The target is the HigA family addiction module antidote protein, with sequence: MTVPTNRIATHPGALLLEQIREMGLTVNGLARDIDLPATRLHEIVHERRGVTAETAIALGEYFDQTPEFWMNAQKVYELSRELVMNGKEIRSRVRRHARDRIKAVEAARV

The starting design is an 85-residue minibinder: SEIKEIAKEMIEVLKQVIGPKVGIKAFYRALRLQDRLLIKEYKKKDKKIAKKGKKVLKKLDEDYKNRNVTFEEFVEDQLKRLRKL

Computed backbone of the complex, before any changes:
Amino acid sequence: MTVPTNRIATHPGALLLEQIREMGLTVNGLARDIDLPATRLHEIVHERRGVTAETAIALGEYFDQTPEFWMNAQKVYELSRELVMNGKEIRSRVRRHARDRIKAVEAARV
Amino acid sequence: SEIKEIAKEMIEVLKQVIGPKVGIKAFYRALRLQDRLLIKEYKKKDKKIAKKGKKVLKKLDEDYKNRNVTFEEFVEDQLKRLRKL
């Protein structure tokens, strides 16, 4: 299983902040080095904004990692958060809607 | 335990996005980053678990320094270490 269902995975912003600290960088310095807006990176490290494909490519190039690492971190965070917060409700809603559509189709045939 | 399952899950995810073509260096750097963050989280919650995490991190660094193994062997070594905990 690649996505937890009972806990919210680490936001990619926390991973980014740790990488910045480990290498003795600043958020503003990194933004300048990868030619992305500093406000975007600040919002990411404060977990108010996700990592897009553009940002993932830039981070992968700068840190000698893969864009897939960053994109997967974002995917796992988004899915785990939604599963923990809303997963049961979403699944129940979809199942109920499917049953209601079946009943409506059958009633129209009679 | 909870921390062991989280750490195992992290390794499994990394295998899917960092394979043998990218190599051991990229896998090591990603796993090390995740382990460091997990240790920081547990320093406030449970110092015994954080201490165990630091030992795991030291072993990870040693494995990387002394690597004369395939990508698959390197990954399996990290999983084996978790099973012993």
């Amino acid at each position: 299983m690649t996505v937890p269902t009972n806990r919210i995975a680490t936001h990619p912003g926390a991973l980014l902040l740790e990488q910045i600290r480990e290498m003795g960088l600043t958020v503003n310095g990194l933004a300048r080095d990868i030619d992305l807006p500093a406000t975007r990176l600040h919002e990411i490290v404060h977990e108010r904004r996700g990592v897009t494909a553009e940002t993932a490519i830039a981070l992968g190039e700068y840190f000698d990692q893969t864009p897939e690492f960053w994109m997967n971190a974002q995917k796992v965070y988004e899915l785990s958060r939604e599963l923990v917060m809303n997963g049961k409700e979403i699944r129940s809603r979809v199942r109920r809607h499917a049953r209601d559509r079946i009943k409506a189709v059958e009633a129209a045939r009679v | 335990s909870e921390i062991k399952e989280i750490a195992k899950e992290m390794i499994e995810v990394l295998k899917q996005v960092i394979g043998p073509k990218v190599g051991i260096k990229a896998f090591y750097r990603a796993l090390r980053l995740q382990d460091r963050l997990l240790i920081k989280e547990y320093k406030k919650k449970d110092k015994k678990i954080a201490k165990k995490g630091k030992k795991v991190l030291k072993k990870l660094d040693e494995d990387y320094k002394n690597r004369n193994v395939t990508f698959e062997e390197f990954v399996e070594d990290q999983l084996k270490r978790l099973r012993k905990l």

None of these binders was made or tested; all structures and binding effects are computed.

The first variant pairs Ala30Gly with Leu33Val in the binder's second helix. Both original residues rest against the target's Phe69, and Leu33 also reaches its Leu15, Glu18 and Gln19. The pair is predicted to hurt binding, so the starting design remains the template, the best design so far, on which the next variant is built. No reliable bound structure emerges. Shortening both side chains probably leaves a hydrophobic patch poorly covered, though neither swap can be blamed alone.

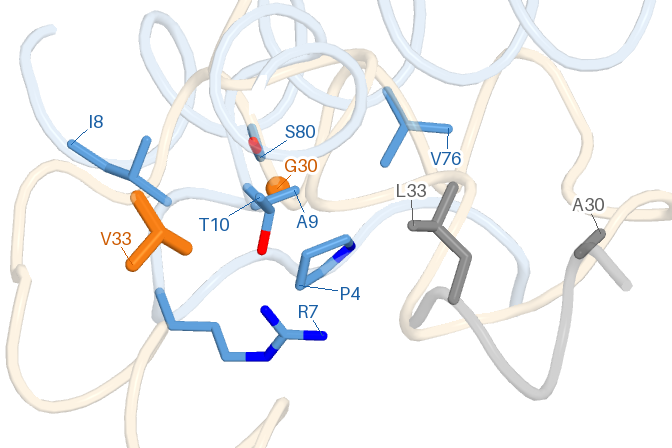
Ala30Gly and Leu33Val, overlaid on the template's pose, with old side chains gray, new ones orange, and target residues including Pro4, Arg7 and Val76 blue. Only one of the repeated predictions is pictured each time, with dashes for its possible hydrogen bonds; a bond that most other predictions lack is treated as absent in the text.

Val17Arg replaces a first-helix residue lying against the target's Glu68 and Asn72, while Lys40Asn removes a second-helix salt bridge to its Glu18. On this prediction, the swaps would make binding weaker, and both are dropped. The binder's placement becomes uncertain; the bulky arginine, the missing charge pair or both could be responsible.

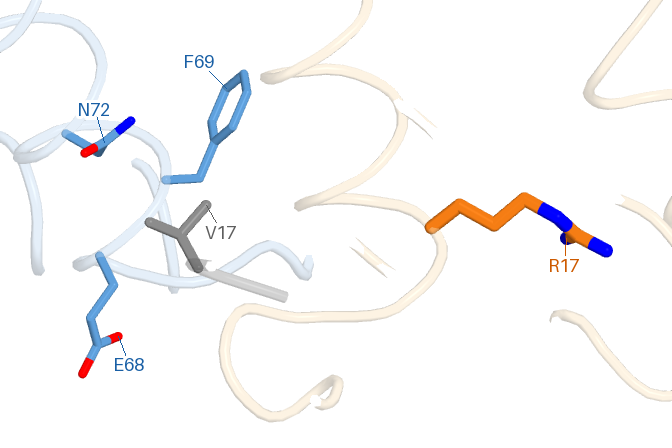
Val17Arg, overlaid on the template's pose, beside target Glu68, Phe69 and Asn72.

Next come Ile6Gln and Arg29Ile. The binder's Ile6 leans on target Arg7, and its Arg29 forms a salt bridge with target Asp64 and a hydrogen bond to the neighboring Phe63 backbone. This variant should bind less avidly than the template and is set aside. Without a dependable model of the complex, lost packing cannot be told apart from lost polar bonds.

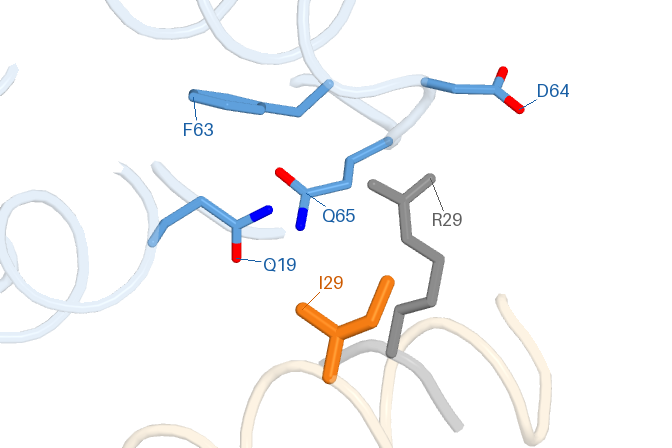
Arg29Ile with target Gln19, Phe63, Asp64 and Gln65.

Arg36Gly removes a second-helix side chain that pairs with the target's Glu18 and Glu22. The computed verdict is detrimental, so arginine stays. No convincing pose is found. Glycine cannot complement this acidic patch, and its flexibility may also loosen the helix.

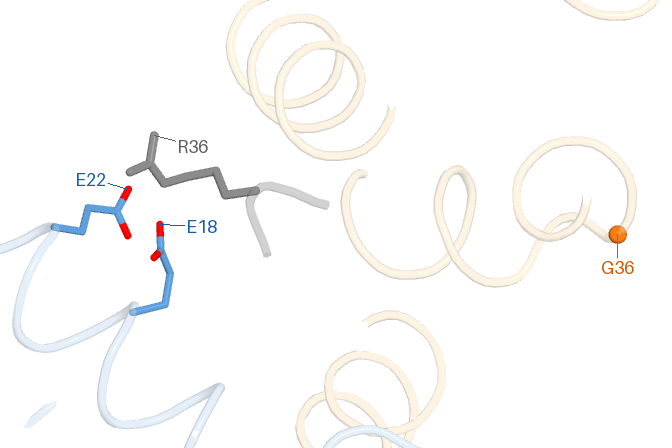
Arg36Gly, overlaid on the template's pose, beside target Glu18 and Glu22.

Val22Asn changes a loop residue resting on target Thr66, and Leu37Val shortens a second-helix residue touching target Ala14 and Leu15. Together they help predicted binding greatly, and this variant becomes the template. Asn22 only grazes Thr66, while Val37 keeps both partners and adds target Glu18. The binder's Glu41 also gains a hydrogen bond to target Thr10. The smaller valine may let the helix seat better, although the loop swap could matter as much.

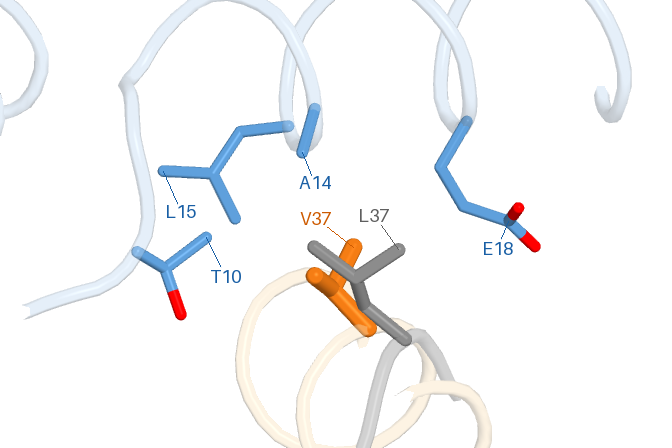
Leu37Val with target Thr10, Ala14, Leu15 and Glu18.

Gln16Gly removes a first-helix side chain that merely brushes the target's Met1. On this prediction, binding would be far stronger, and the swap is carried forward. The binder shifts, and the Gly16 backbone hydrogen-bonds to target Thr66. Binder Glu5 now engages the target's Pro4, Thr5 and Asn6, while binder Leu14 leaves target Phe69 and binder Val17 leaves target Glu68 and Asn72. Losing the polar side chain apparently permits a better overall fit.

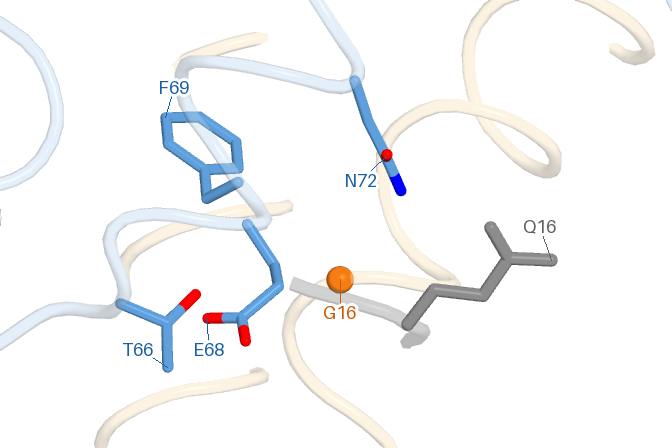
Gln16Gly, with the old binder overlaid on the new pose, beside target Thr66, Glu68, Phe69 and Asn72.

Glu9Val replaces a first-helix glutamate that forms a salt bridge with the target's Arg7, hydrogen-bonds to its Thr10 and lies against its Pro4, Ala9 and Val76. The variant should bind less tightly than the template and is not kept. Valine preserves the packing but none of the polar bonds, and binder Glu5 loses its hold on the target loop. Although binder Glu2 picks up Arg7, the carboxylate at position 9 appears to matter.

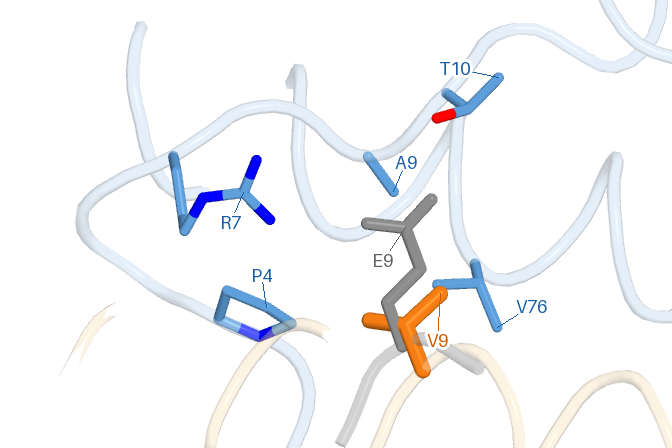
Glu9Val with target Pro4, Arg7, Ala9, Thr10 and Val76.

Ala26Lys, in the second helix, and Gly53Leu, in the third, alter residues with no consistent target contact. The computed verdict is beneficial, and both enter the template. Lys26 lies along the target's Asp64 and Gln65, making a salt bridge to the former and a hydrogen bond from its own backbone to the latter. Binder Arg29 also regains its pairing with Asp64. These contacts plausibly explain the gain, but Leu53, still outside the interface, might contribute by steadying its helix.

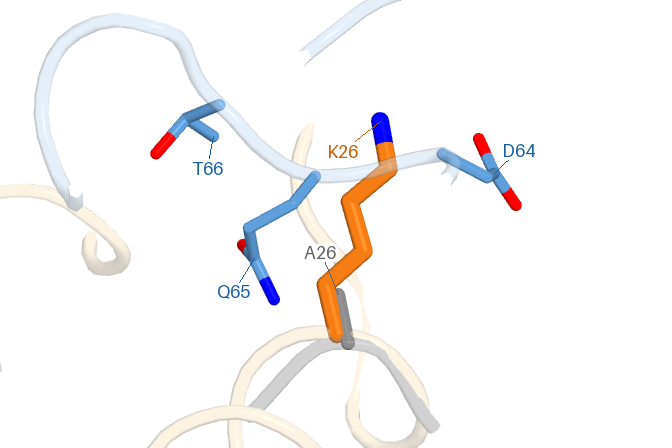
Ala26Lys with target Asp64, Gln65 and Thr66.

Val13Ile and Leu33Met change two hydrophobic contacts. Val13 meets the target's Phe69, Ala73 and Val76, and Leu33 its Leu15, Glu18, Gln19 and Phe69. The pair neither helps nor hurts predicted binding appreciably, so the template stands. Both new residues keep the same partners, suggesting that these sites accept similar or slightly larger nonpolar groups.

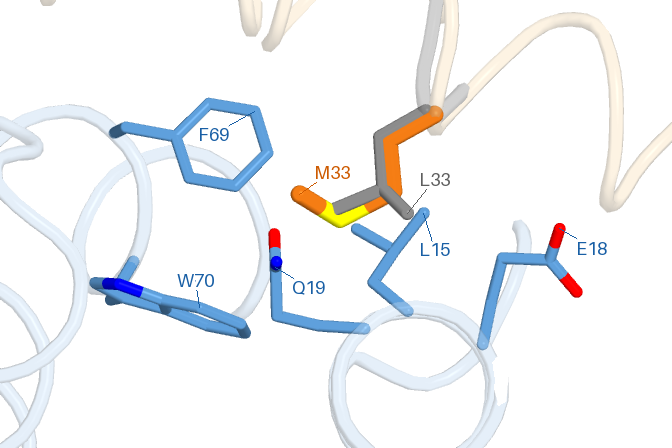
Leu33Met with target Leu15, Glu18, Gln19, Phe69 and Trp70.

Arg32Tyr removes a second-helix salt bridge to target Glu22. As modelled, binding would be little different, and the swap is not adopted. Tyrosine scarcely reaches Glu22, so this bridge seems dispensable, perhaps because binder Arg36 pairs with the same glutamate.

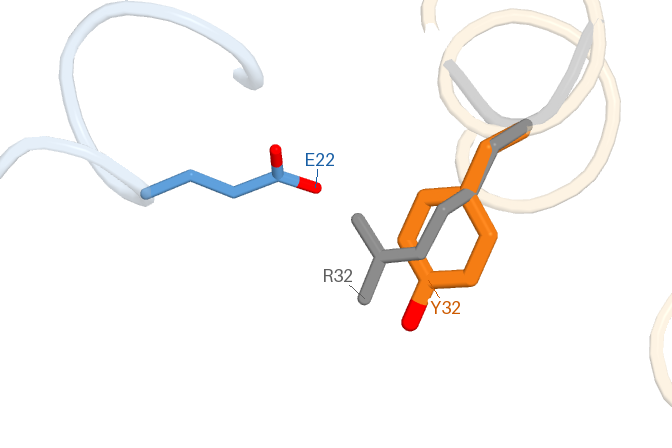
Arg32Tyr beside target Glu22.

Glu5Ile replaces a first-helix residue that lies against the target's Pro4, Asn6 and Arg7 and hydrogen-bonds to the backbone of its Thr5 and Asn6. The variant should bind much as the template does, which is retained. Isoleucine still touches Pro4 and Arg7, but the hydrogen bonds vanish, as do those from binder Glu9 to target Thr10. The contacts do not explain why this costs so little.

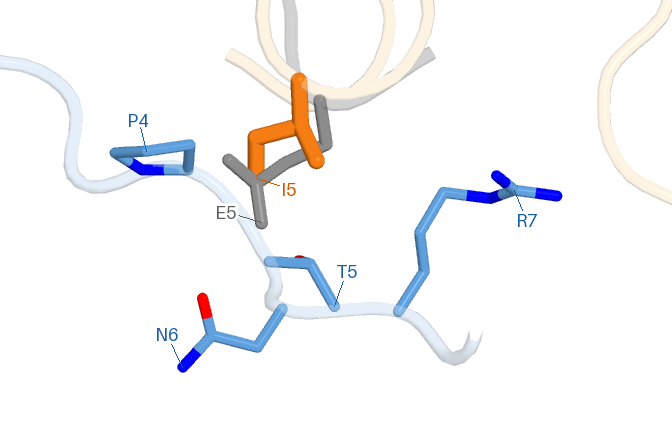
Glu5Ile with target Pro4, Thr5, Asn6 and Arg7.

Gly16Pro comes with Glu41Phe. The glycine's backbone bonds to target Thr66, and the second-helix glutamate pairs with target Arg7. The computed effect is inconsequential, and neither swap is kept. Proline trades the hydrogen bond for packing against the target's Glu68, Phe69 and Asn72, while Phe41 only skims Arg7. The new packing may offset the lost polar contacts.

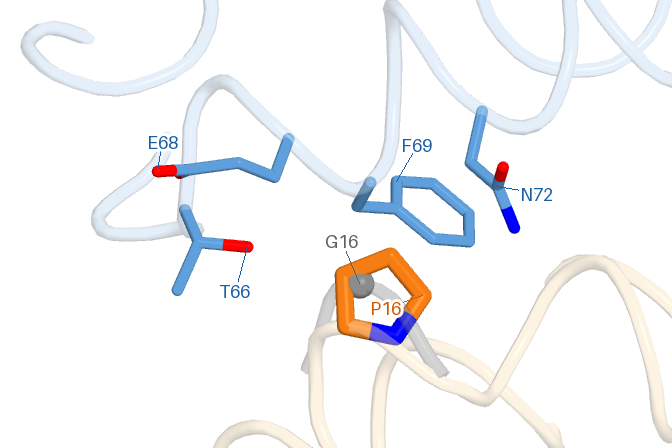
Gly16Pro with target Thr66, Glu68, Phe69 and Asn72.

Lys8Arg alters a residue that hardly meets the target's N-terminus, and Glu9Asp shortens the glutamate bonded to its Arg7 and Thr10. Predicted binding is neither helped nor hurt, leaving the template unchanged. Arg8 touches target Val3 and hydrogen-bonds to Thr5 and the Pro4 backbone, while Asp9 loses Thr10 but keeps the Arg7 salt bridge. Set beside Glu9Val, this suggests that charge is the main requirement at position 9, although Arg8 may be masking a loss.

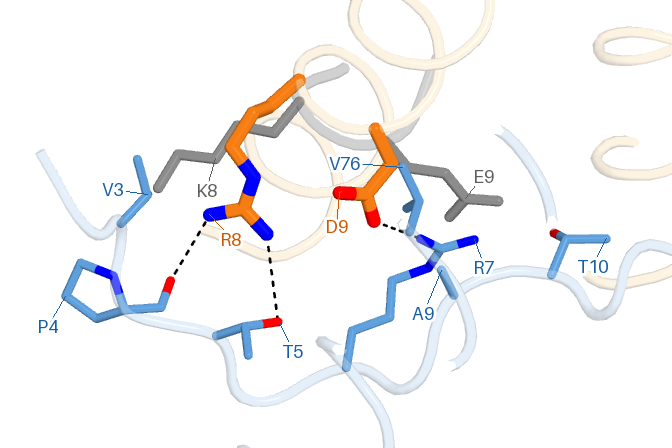
Lys8Arg and Glu9Asp with target residues including Val3, Pro4, Thr5, Arg7 and Thr10.

Arg32Lys exchanges the arginine paired with target Glu22 for another basic residue. On this prediction, binding would be essentially the same, and arginine remains. Lysine makes no lasting contact with the target, further evidence that position 32 contributes little.

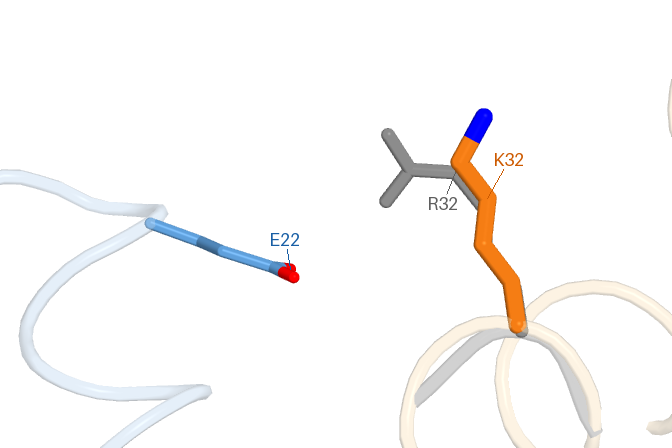
Arg32Lys beside target Glu22.

Gly16Ser adds a small polar side chain where the binder's backbone bonds to target Thr66. This variant should bind far less avidly than the template and is rejected. Serine loses that bond and, like the original glutamine, only brushes target Met1. The salt bridge from binder Glu12 to target Lys75 also disappears. Since proline is tolerated, at least alongside Glu41Phe, neither size nor flexibility alone explains the pattern. More likely, the favorable pose has no place for a polar side chain here.

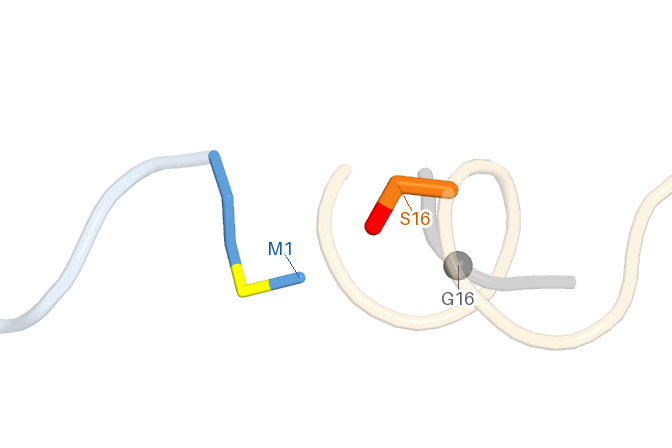
Gly16Ser, with the old binder overlaid on the new pose, beside target Met1.

Arg29Asn removes a salt bridge to target Asp64, and Gln34Met replaces a second-helix residue in marginal contact with target Leu15 and Phe69. The computed verdict is neutral, so the template holds. Asn29 just grazes target Gln65, whereas Met34 settles against Phe69. The added packing may balance the lost bridge, or binder Lys26 may supply enough positive charge nearby.

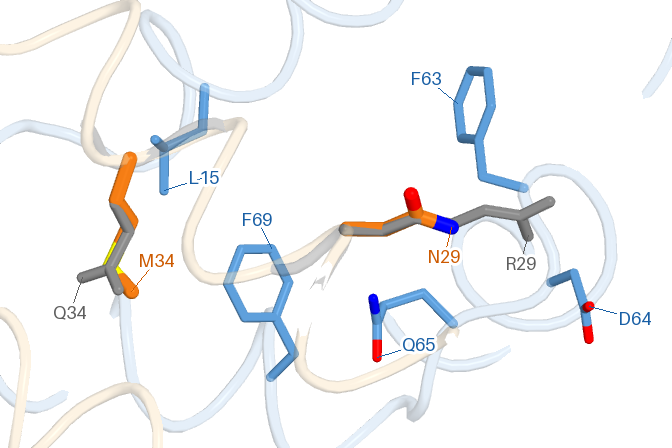
Arg29Asn and Gln34Met with target Leu15, Phe63, Asp64, Gln65 and Phe69.

Glu41Gln neutralizes a partner of target Arg7, while Lys55Glu reverses a third-helix charge outside the interface. Together they neither help nor hurt predicted binding, and are left behind. Gln41 has only glancing contact with the target's Arg7, Thr10 and Ala14, and Glu55 finds no stable partner. The salt bridge from position 41 appears optional.

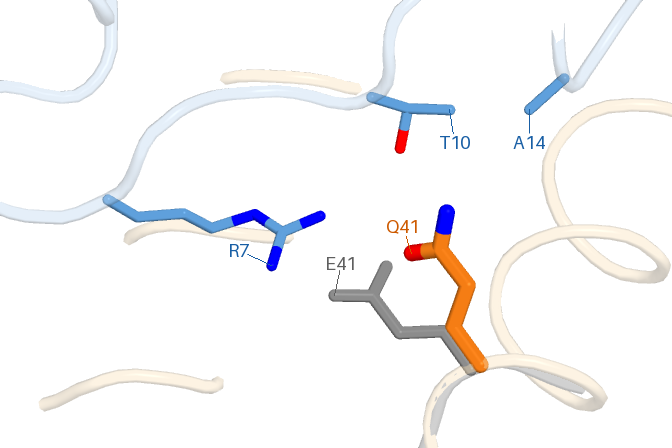
Glu41Gln with target Arg7, Thr10 and Ala14.

Glu41Ile puts a nonpolar residue in place of the same partner of target Arg7. As modelled, binding would be about the same, so glutamate stays. Isoleucine only skims target Thr10. This single swap agrees with the phenylalanine and glutamine variants, perhaps because binder Glu9 already satisfies Arg7.

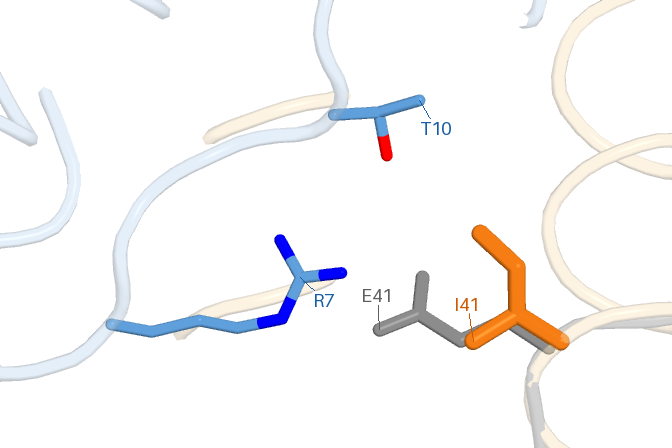
Glu41Ile with target Arg7 and Thr10.

The best design overall carries Gln16Gly, Val22Asn, Ala26Lys, Leu37Val and Gly53Leu. It has a confidently modelled interface and is predicted to bind far better than the start. Its sequence is: SEIKEIAKEMIEVLKGVIGPKNGIKKFYRALRLQDRVLIKEYKKKDKKIAKKLKKVLKKLDEDYKNRNVTFEEFVEDQLKRLRKL

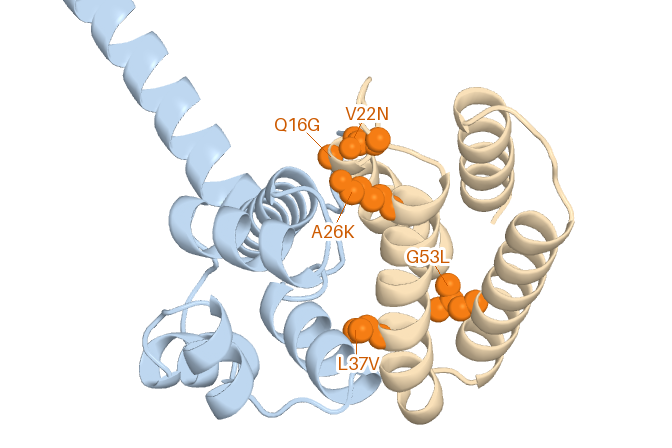
The final complex, with the target pale blue, the binder pale orange, and side chains that differ from the start as orange spheres.

Against this target, the predictions favor two helices presenting a nonpolar center bordered by complementary charges. Binder Val13, Val17, Ala30 and Leu33 cover the target's Phe69, and Val37 fits against its Ala14 and Leu15. Around them, the models favor an acidic residue at binder position 9 for target Arg7, arginine at 36 for target Glu18 and Glu22, and probably lysine at 26 for target Asp64. Position 16 suits glycine, or possibly proline, while positions 5, 32 and 41 tolerate the swaps tried.

The predictions argue against glutamine or serine at 16, loss of the charge at 9, and glycine at 36. On the less direct evidence of paired swaps, they also discourage shrinking 30 and 33 together, combining Val17Arg with Lys40Asn, and combining Ile6Gln with Arg29Ile.